An aspartate in a surface loop marks this site on a TerB family tellurite resistance protein. The starting antibody Fv surrounds it with residues from VH and reaches onto the neighbouring helices. Every structure and binding effect described here is inferred by computation, and none has been observed.

Target sequence: MKTQEDIIIDFYQNLGKLFYAIAATDKKVHPAEVTKLQELVEKYWLDVSVIEDVHYKDGANKIVLFFQTLNNEGKLSAKTCFKDFVTYKNENKHLFTDNLKRLIIKTATEMAHAFSGLNKSELIVLAKLDIELKNI

Starting Fv: VH: DVQLQQSGAELVRPGASVKLSCKASGYGVTEYAIHWVKQTPVHGLEWIGAIQPFFGLTAYSQKFKGKATKTADKSSSTAYMELRSLTSEDSAVYYCTIRIRGKIIKDYWGQGTLVTVSS VL: DIVMTQSPKSMSMSVGERVTLSCKASENVLNYLSWYQQKPEQSPKLLIYGASKRYTGVPDRFTGSGSATDFTLTLSSVQAEDLADYYCGQEFSQPKTFGAGTKLELK

Predicted starting complex, target first:
């Protein structure tokens, strides 16, 4: 049986995988993408309850920590991380409210557009994300 | 350059409801959470909850669940808080506040709204 | 809920004296601690965030320190305009919680 802390940690870990998958698709993660993710997490995620009935300790900043851990270790591909997020989402559909889905899409899109030269691979991953979040 | 303008003082009877407003000015303010804080001499400062108008996401203190309902109007950049079934324990100053976290932190508080429940 | 305990409850000081205010959290809040100043009939004003970072426009005589559960606010030389109530608040865990405050008075 998972504690509320374990639930929220798993959630943030899989968001870290998602955002890493978008940033690392067919390229190395640029330092400005890490900075942008941190900015977006502070803007959109820190001050609200995104999972019903879960109280937080050391809030949404863990998304950035998990992203950076994935990037520093370099052990998982962008493809694997996206697949892991999709598996997590499918096993935990009850967590993904309409408002949470909108927040995830906006964060992912803004992160991907942080640089000039948004490439075709990033557009494809964002389209896949949109399709996956609609299958809830 | 964000300003928070709160609605005026309220004198209300026990059992009634009151709806407080907090109008935020500034570009993009609807993307930030607006927090509500109660202040009394007995309990000091108490966080009631927050609403992020753009996404419709909320956070709340369990103590105020059922007492306070938070809503927002994105088009007017106004947050509302309705207090129900008022008692003397609800007499307080109520603040709205926004903290913008960027390269430089910006912290804004409304002027406060005094609610007096007379019985 | 994380309980924030402030001490002393009140303090009488002369202009120019050094003041140290304490704030203790019942659980580890890392550095997610803010200090506020409130004068009569005014809203709280942020002084310190992140345990030790001064908010814009706050004089350098205000210093925040500490981490985890034990935090202090130090005024190196109290001025007349510093006479107010001082609150700490944690933003680590919901609900956000505040200390009961310390009243700083002129002797």
């Amino acid at each position: 049986m998972k504690t509320q802390e374990d639930i929220i940690i798993d959630f943030y870990q899989n968001l870290g995988k998602l955002f890493y998958a978008i940033a690392a698709t067919d390229k190395k993660v640029h330092p400005a993408e890490v900075t942008k993710l941190q900015e977006l997490v502070e803007k959109y995620w820190l001050d609200v309850s995104v999972i019903e009935d879960v109280h937080y300790k050391d809030g949404a900043n863990k998304i950035v920590l998990f992203f950076q851990t994935l990037n520093n270790e370099g052990k998982l591909s962008a493809k694997t991380c996206f697949k892991d997020f999709v598996t997590y989402k499918n096993e935990n559909k009850h967590l993904f409210t309409d408002n949470l889905k909108r927040l995830i899409i906006k964060t992912a899109t803004e992160m991907a557009h942080a640089f000039s030269g948004l490439n075709k691979s990033e557009l494809i991953v964002l389209a896949k994300l949109d399709i996956e979040l609609k299958n809830i | 350059d964000v300003q928070l303008q709160q609605s005026g003082a309220e004198l209300v009877r026990p059992g009634a409801s009151v709806k407080l407003s907090c109008k935020a000015s500034g570009y993009g303010v609807t993307e930030y959470a607006i927090h509500w804080v109660k202040q009394t001499p007995v309990h000091g400062l108490e966080w009631i909850g927050a609403i992020q108008p753009f996404f419709g996401l909320t956070a709340y203190s369990q103590k105020f669940k059922g007492k306070a309902t938070k809503t927002a109007d994105k088009s007017s950049s106004t947050a509302y808080m309705e207090l129900r079934s008022l008692t003397s324990e609800d007499s307080a100053v109520y603040y709205c506040t926004i903290r913008i976290r960027g390269k430089i932190i910006k912290d804004y508080w409304g002027q406060g709204t005094l609610v007096t429940v007379s019985s | 809920d994380i309980v924030m305990t402030q001490s002393p409850k009140s303090m009488s000081m002369s202009v120019g004296e050094r003041v140290t205010l304490s704030c203790k959290a019942s659980e580890n809040v890392l550095n997610y601690l803010s200090w506020y100043q409130q004068k009569p009939e005014q809203s709280p004003k942020l002084l310190i965030y992140g345990a030790s970072k001064r908010y814009t426009g706050v004089p350098d005589r205000f210093t925040g320190s500490g981490s985890a559960t034990d935090f202090t606010l130090t005024l190196s030389s109290v001025q007349a305009e510093d006479l107010a109530d001082y609150y700490c608040g944690q933003e680590f865990s919901q609900p956000k919680t505040f200390g009961a405050g310390t009243k700083l008075e002129l002797k």

Numbering runs sequentially along each chain. Binder residues are labelled VH or VL, and unlabelled residues, such as that aspartate, Asp47, belong to the target. Each mutant is compared with the parent sequence, the best design up to that point.

## Mutant 1: VH 56 and 101, VL 92

The variant with VH Gly56 to Asp, VH Arg101 to Tyr and VL Phe92 to Leu is predicted to bind more tightly than the starting Fv. In CDR-H3, VH 101 trades a salt bridge with Asp47 for packing against Glu42 and Lys43, whose aliphatic stems can support a ring. Asp47 gains a hydrogen bond from VH His35. VL Leu92 rests against Asn61, while VH 56 still only grazes Asn99. No swap can be credited alone, and all three enter the parent sequence.

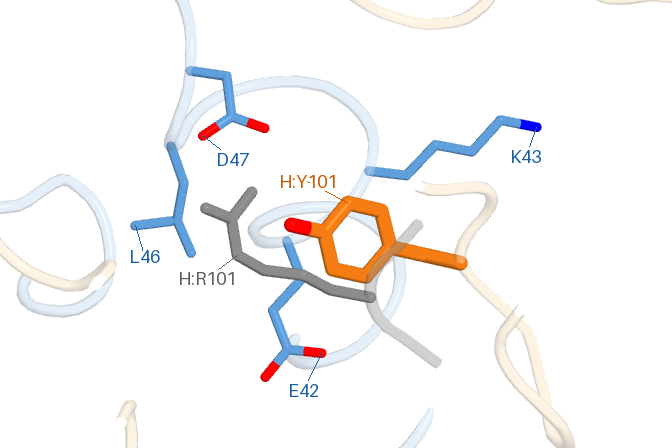
VH Arg101 to Tyr beside Glu42, Lys43, Leu46 and Asp47, with the old side chain gray, the new one orange and target residues blue. The close-ups each come from a single predicted structure, whose polar contacts are dashed; the discussion ignores those that don't recur across predictions.

## Mutant 2: VL 32

When you put VL Tyr32 to Met into the binder, predicted affinity falls sharply. This CDR-L1 tyrosine hydrogen-bonds to Gln38 and Glu42 and lies against Glu42, Leu46 and Asn61. Methionine merely brushes Asn61, so the site probably favors a broad ring with a polar tip.

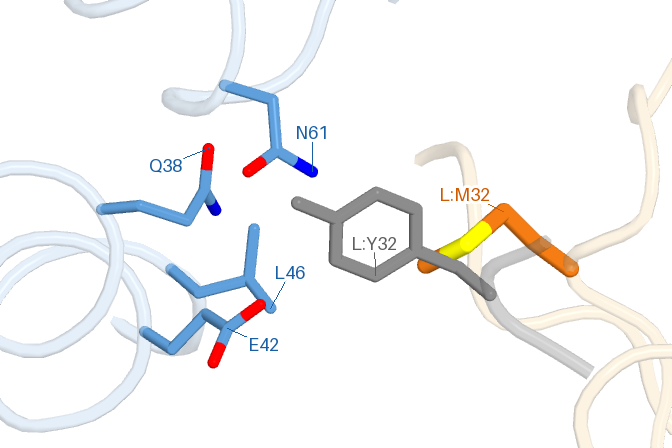
VL Tyr32 to Met with Gln38, Glu42, Leu46 and Asn61.

## Mutant 3: VH 32

Once VH Tyr32 to Asn is in the sequence, affinity is expected to be about unchanged. The CDR-H1 ring leans on Lys43, which asparagine hardly reaches. That contact seems dispensable, but with no gain the tyrosine stays.

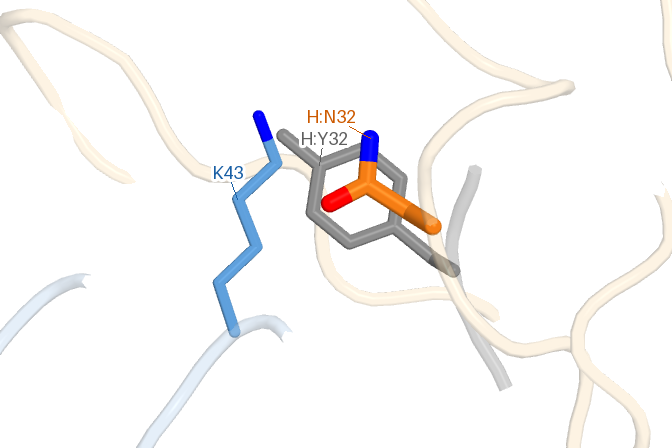
VH Tyr32 to Asn next to Lys43.

## Mutant 4: VH 56, 59 and 101

The computed verdict on VH Asp56 to Pro, VH Ala59 to Gln and VH Tyr101 to Val is greatly reduced binding. No reliable complex emerges, so the new contacts are unknown. Proline could distort CDR-H2, glutamine could crowd Val48 where alanine fits, and valine may fall short of Glu42 and Lys43.

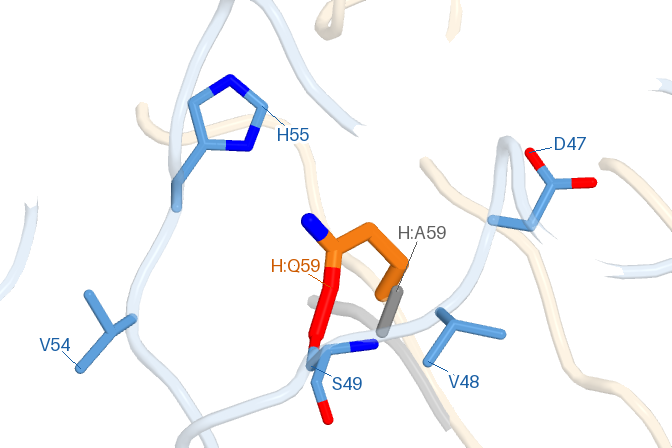
VH Ala59 to Gln near Asp47, Val48, Ser49, Val54 and His55.

## Mutant 5: VH 54

The VH Phe54 to Glu variant roughly keeps its modelled affinity. This CDR-H2 position retains its backbone hydrogen bond to Arg102 and exchanges packing on Lys106 for a salt bridge with Arg102. The two may be of similar worth, and the parent sequence stands.

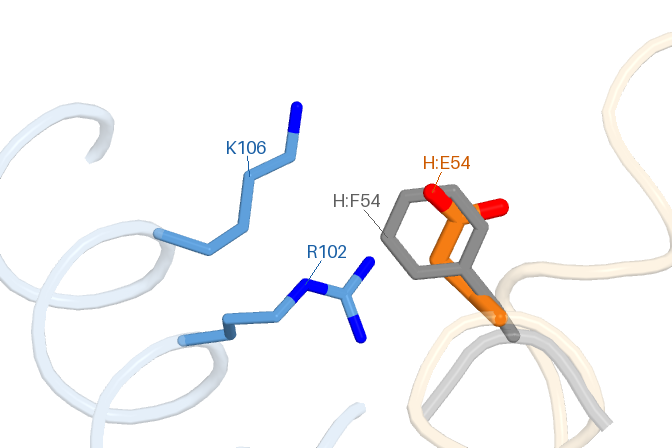
VH Phe54 to Glu with Arg102 and Lys106.

## Mutant 6: VH 55 and 56

The variant combining VH Phe55 to Trp and VH Asp56 to Asn is expected to lose much of its affinity. The phenylalanine nestles among Tyr44, Arg102, Leu103 and Lys106, whereas the aspartate only skims Asn99. Tryptophan may be too bulky here, but the mutant's placement is too uncertain to show this, and the swaps are not separated.

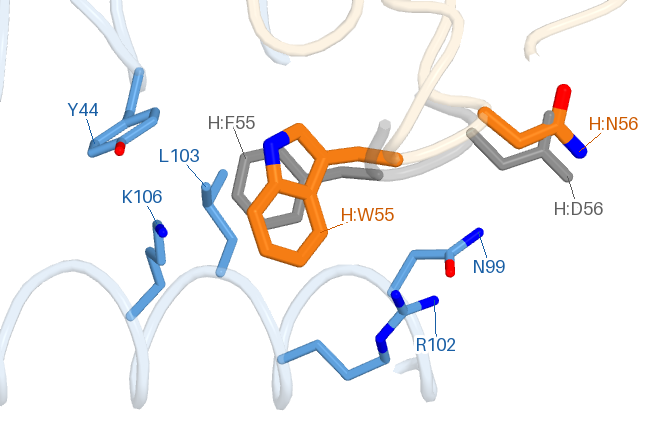
VH Phe55 to Trp and VH Asp56 to Asn among Tyr44, Asn99, Arg102, Leu103 and Lys106.

## Mutant 7: VH 58, VL 30

With VH Thr58 to Leu and VL Leu30 to Gln, the binder is predicted to bind less tightly than the parent sequence. VH 58 keeps its backbone hydrogen bond with Ser49, and VL 30 moves a glancing contact from Asn61 to Asp58. These local changes explain little, though the VH Glu31 salt bridge to Lys106 and the VL Tyr32 bond to Glu42 also disappear.

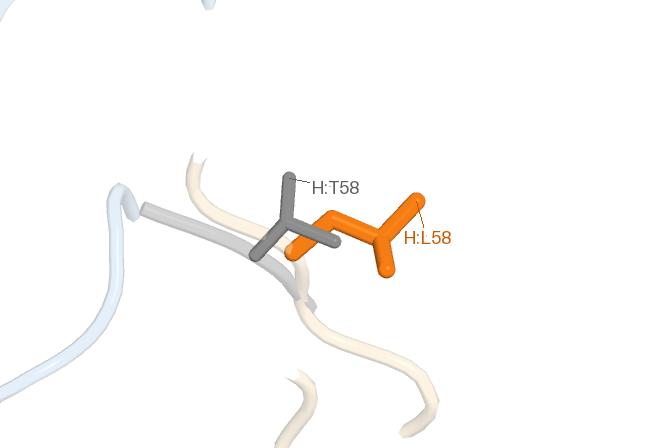
VH Thr58 to Leu, with no target residue close enough to draw.

## Mutant 8: VH 32 and 50

When you introduce VH Tyr32 to Pro and VH Ala50 to Val, computed affinity drops steeply. Proline leaves Lys43, while valine presses on Asp47, which alanine scarcely meets. CDR-H2 also loses packing against Val48 and Tyr44. Since mutant 3 tolerates losing the ring, a distorted backbone or crowding at Asp47 is the likelier cause.

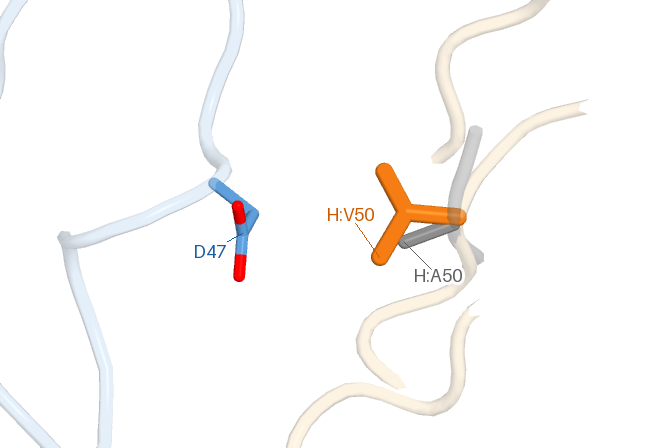
VH Ala50 to Val beside Asp47.

## Mutant 9: VH 101, VL 32 and 92

Once VH Tyr101 to Gln, VL Tyr32 to Gly and VL Leu92 to Arg are in place, predicted affinity is lower. Glutamine keeps Glu42 but loses Lys43, and glycine gives up all the tyrosine's contacts. Arginine exchanges packing on Asn61 for a salt bridge with Asp58, which may partly offset those losses.

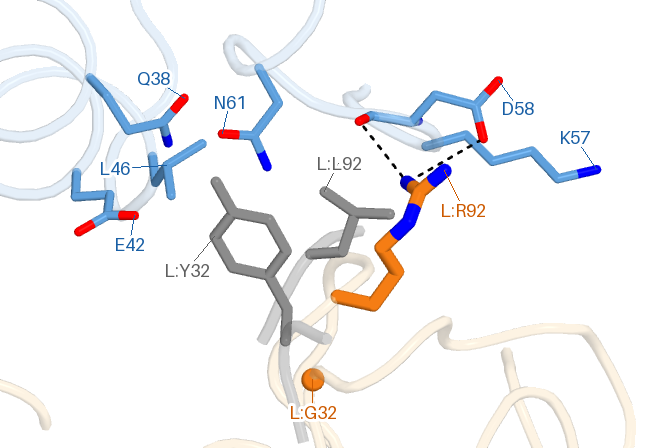
VL Leu92 to Arg and VL Tyr32 to Gly with Gln38, Glu42, Leu46, Lys57, Asp58 and Asn61.

## Mutant 10: VL 92 and 93

For VL Leu92 to Ile and VL Ser93 to Asp, the modelled verdict is much weaker binding. In CDR-L3, VL 92 shifts from Asn61 to Asp58. Aspartate touches Lys57 but, lacking a side-chain donor, cannot replace serine's hydrogen bond to that residue's backbone. VL Tyr32 also loses its bond to Glu42 and its contact with Leu46, which may add to the cost.

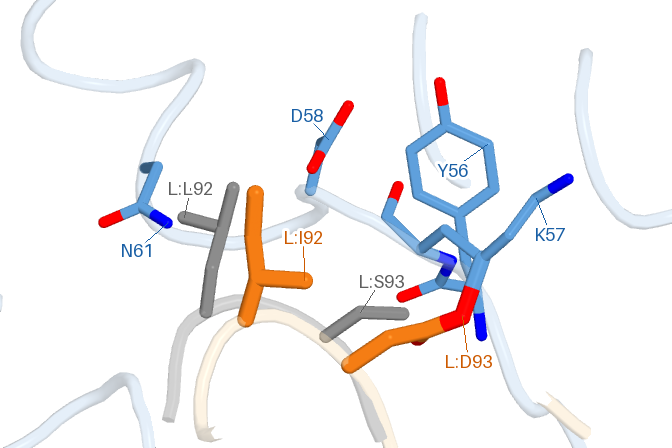
VL Leu92 to Ile and VL Ser93 to Asp with Tyr56, Lys57, Asp58 and Asn61.

## Mutant 11: VH 101

The VH Tyr101 to Phe variant holds about the same predicted affinity. Both rings lie against Glu42 and Lys43, suggesting that the hydroxyl adds little in this pose. Tyrosine is retained.

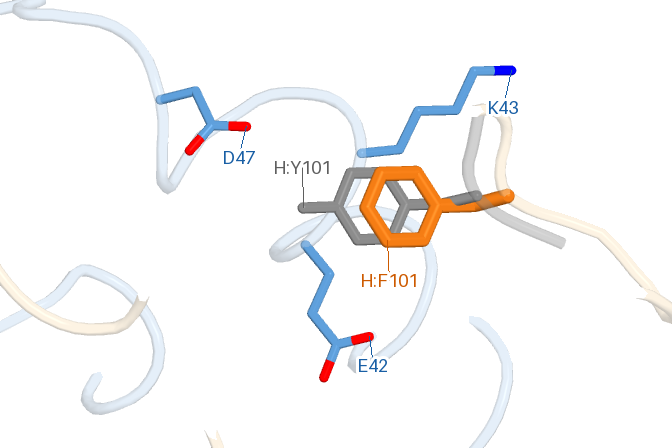
VH Tyr101 to Phe with Glu42, Lys43 and Asp47.

## Mutant 12: VL 94

The VL Gln94 to Tyr variant is expected to gain affinity. Glutamine hydrogen-bonds to Ser49 and the backbone of Leu46 and Val48. Tyrosine instead bonds to the Asp47 backbone and covers Asp47 and His55, plausibly adding buried surface while keeping a polar anchor.

The pose also shifts. VH Thr58 loses its bond to Ser49 and VH Phe54 its bond to Arg102, while framework residues VH Tyr60 and VH Lys65 engage Asp53 and Glu52, respectively. This mutant becomes the parent sequence.

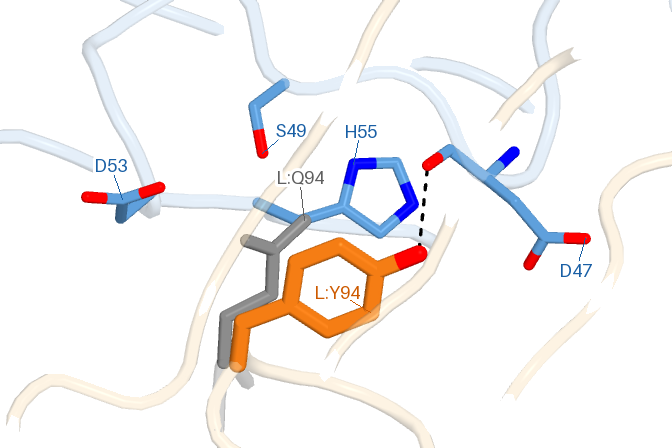
VL Gln94 to Tyr with Asp47, Ser49, Asp53 and His55, the old binder laid onto the new pose.

## Mutant 13: VH 52 and 102

The variant carrying VH Gln52 to Arg and VH Gly102 to Ser is computed to bind less tightly than the parent sequence. Arginine keeps the hydrogen bond to the Lys43 backbone and adds one to that of Tyr44, but moves its packing from Val48 to Tyr44. Serine, like glycine, just grazes Glu42. CDR-H2 loses further contacts with Val48, Asn99 and Lys106, perhaps outweighing the new bond.

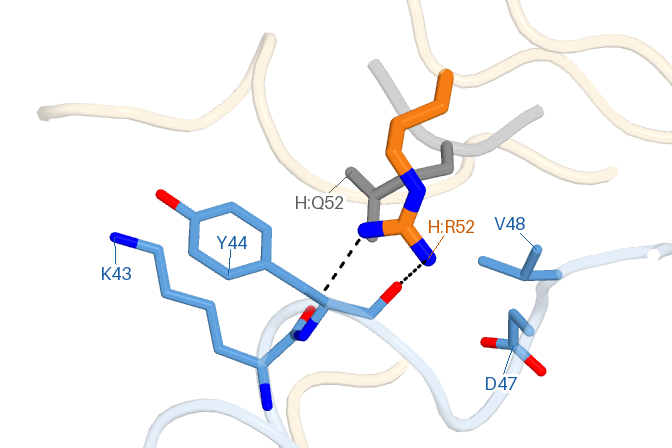
VH Gln52 to Arg with Lys43, Tyr44, Asp47 and Val48.

## Mutant 14: VH 53

When you make the VH Pro53 to Met swap, modelled affinity holds. Neither residue contacts the target consistently, which probably explains the tolerance. Proline stays.

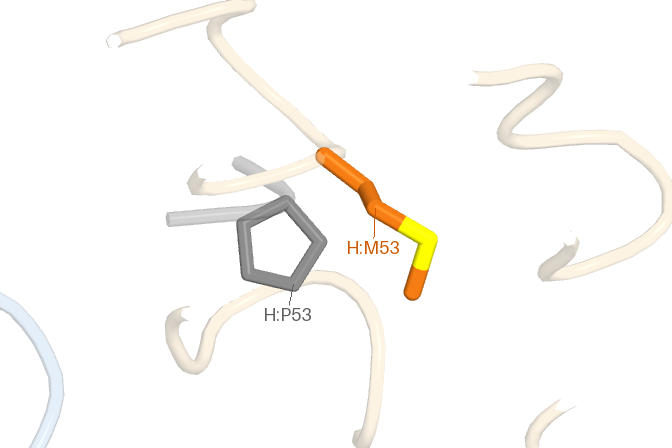
VH Pro53 to Met, with no target residue near enough to show.

## Mutant 15: VH 55 and 101

Once VH Phe55 to Gly and VH Tyr101 to Glu are in the sequence, affinity is expected to stay about level. Glycine keeps the backbone bond to Asn99 but abandons packing on Asn99, Arg102, Leu103 and Lys106. Glutamate loses Glu42, keeps Leu46 and turns a hydrogen bond with Lys57 into a salt bridge. That pairing may compensate, as may new contacts from VH Phe54 to Leu103 and VH Gln52 to Tyr44. Neither swap is kept.

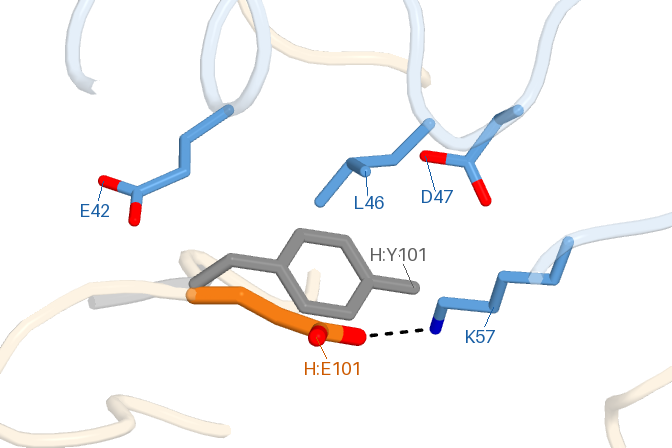
VH Tyr101 to Glu with Glu42, Leu46, Asp47 and Lys57.

## Mutant 16: VH 54, VL 93

The predicted verdict on VH Phe54 to Glu and VL Ser93 to Thr is improved binding. Glutamate gives up packing on Tyr44 and Lys106 and only brushes Arg102, while threonine, like serine, skims His55 and Tyr56. The contacts do not explain the gain. The glutamate alone is neutral in mutant 5, but that is a different parent sequence, so neither swap earns sole credit. Both are kept.

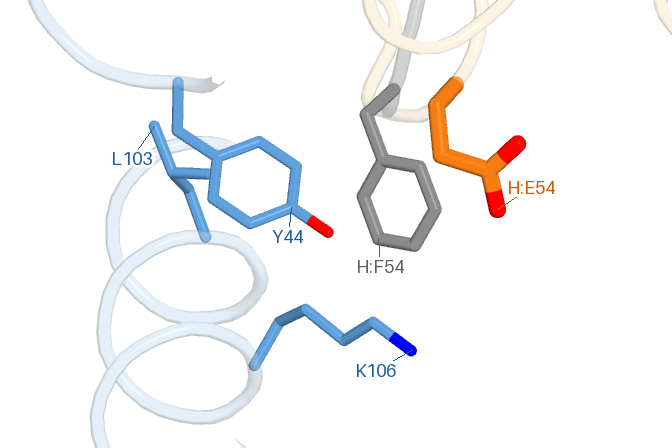
VH Phe54 to Glu with Tyr44, Leu103 and Lys106.

## The resulting design

Mutant 16 is the best overall, with a confidently modelled interface and far stronger predicted binding than the starting Fv. It carries VH Glu54, Asp56 and Tyr101, and VL Leu92, Thr93 and Tyr94.

Final Fv: VH: DVQLQQSGAELVRPGASVKLSCKASGYGVTEYAIHWVKQTPVHGLEWIGAIQPEFDLTAYSQKFKGKATKTADKSSSTAYMELRSLTSEDSAVYYCTIRIYGKIIKDYWGQGTLVTVSS VL: DIVMTQSPKSMSMSVGERVTLSCKASENVLNYLSWYQQKPEQSPKLLIYGASKRYTGVPDRFTGSGSATDFTLTLSSVQAEDLADYYCGQELTYPKTFGAGTKLELK

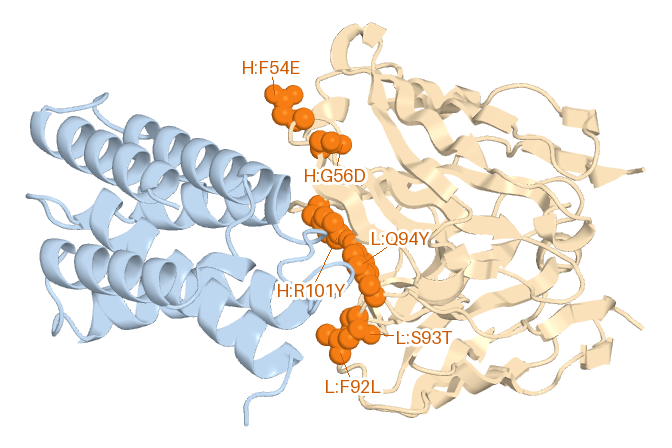
The final complex, with the target pale blue, the binder pale orange and side chains that differ from the start as orange spheres.

## What this target wants

The predictions favor tyrosines that combine packing with hydrogen bonding. VL Tyr94 anchors on the Asp47 backbone and His55, and is the only swap shown to help by itself. VL Tyr32, whose replacement by methionine is costly, ends up against Lys57, Asp58 and Asn61. VH Tyr101 spans Glu42, Leu46 and Lys57, although phenylalanine serves as well in the earlier pose.

Asp47 appears to suit a hydrogen-bonding VH His35 with small neighbours at VH 33 and 50. VH Phe55 covers the patch around Tyr44 and Leu103, yet is dispensable when VH 101 is glutamate. Complementary charges line the rim, with VH Glu31 at Lys43 and VH Lys65 at Glu52 and Asp53. VH 53 tolerates methionine, and VH 32 asparagine.

The predictions argue against removing VL Tyr32. Because these swaps are tested only in combination, they argue more tentatively against proline at VH 32 or 56, extra bulk at VH 50, 52, 55 or 59, and aspartate at VL 93. New salt bridges alone do not reliably raise predicted affinity.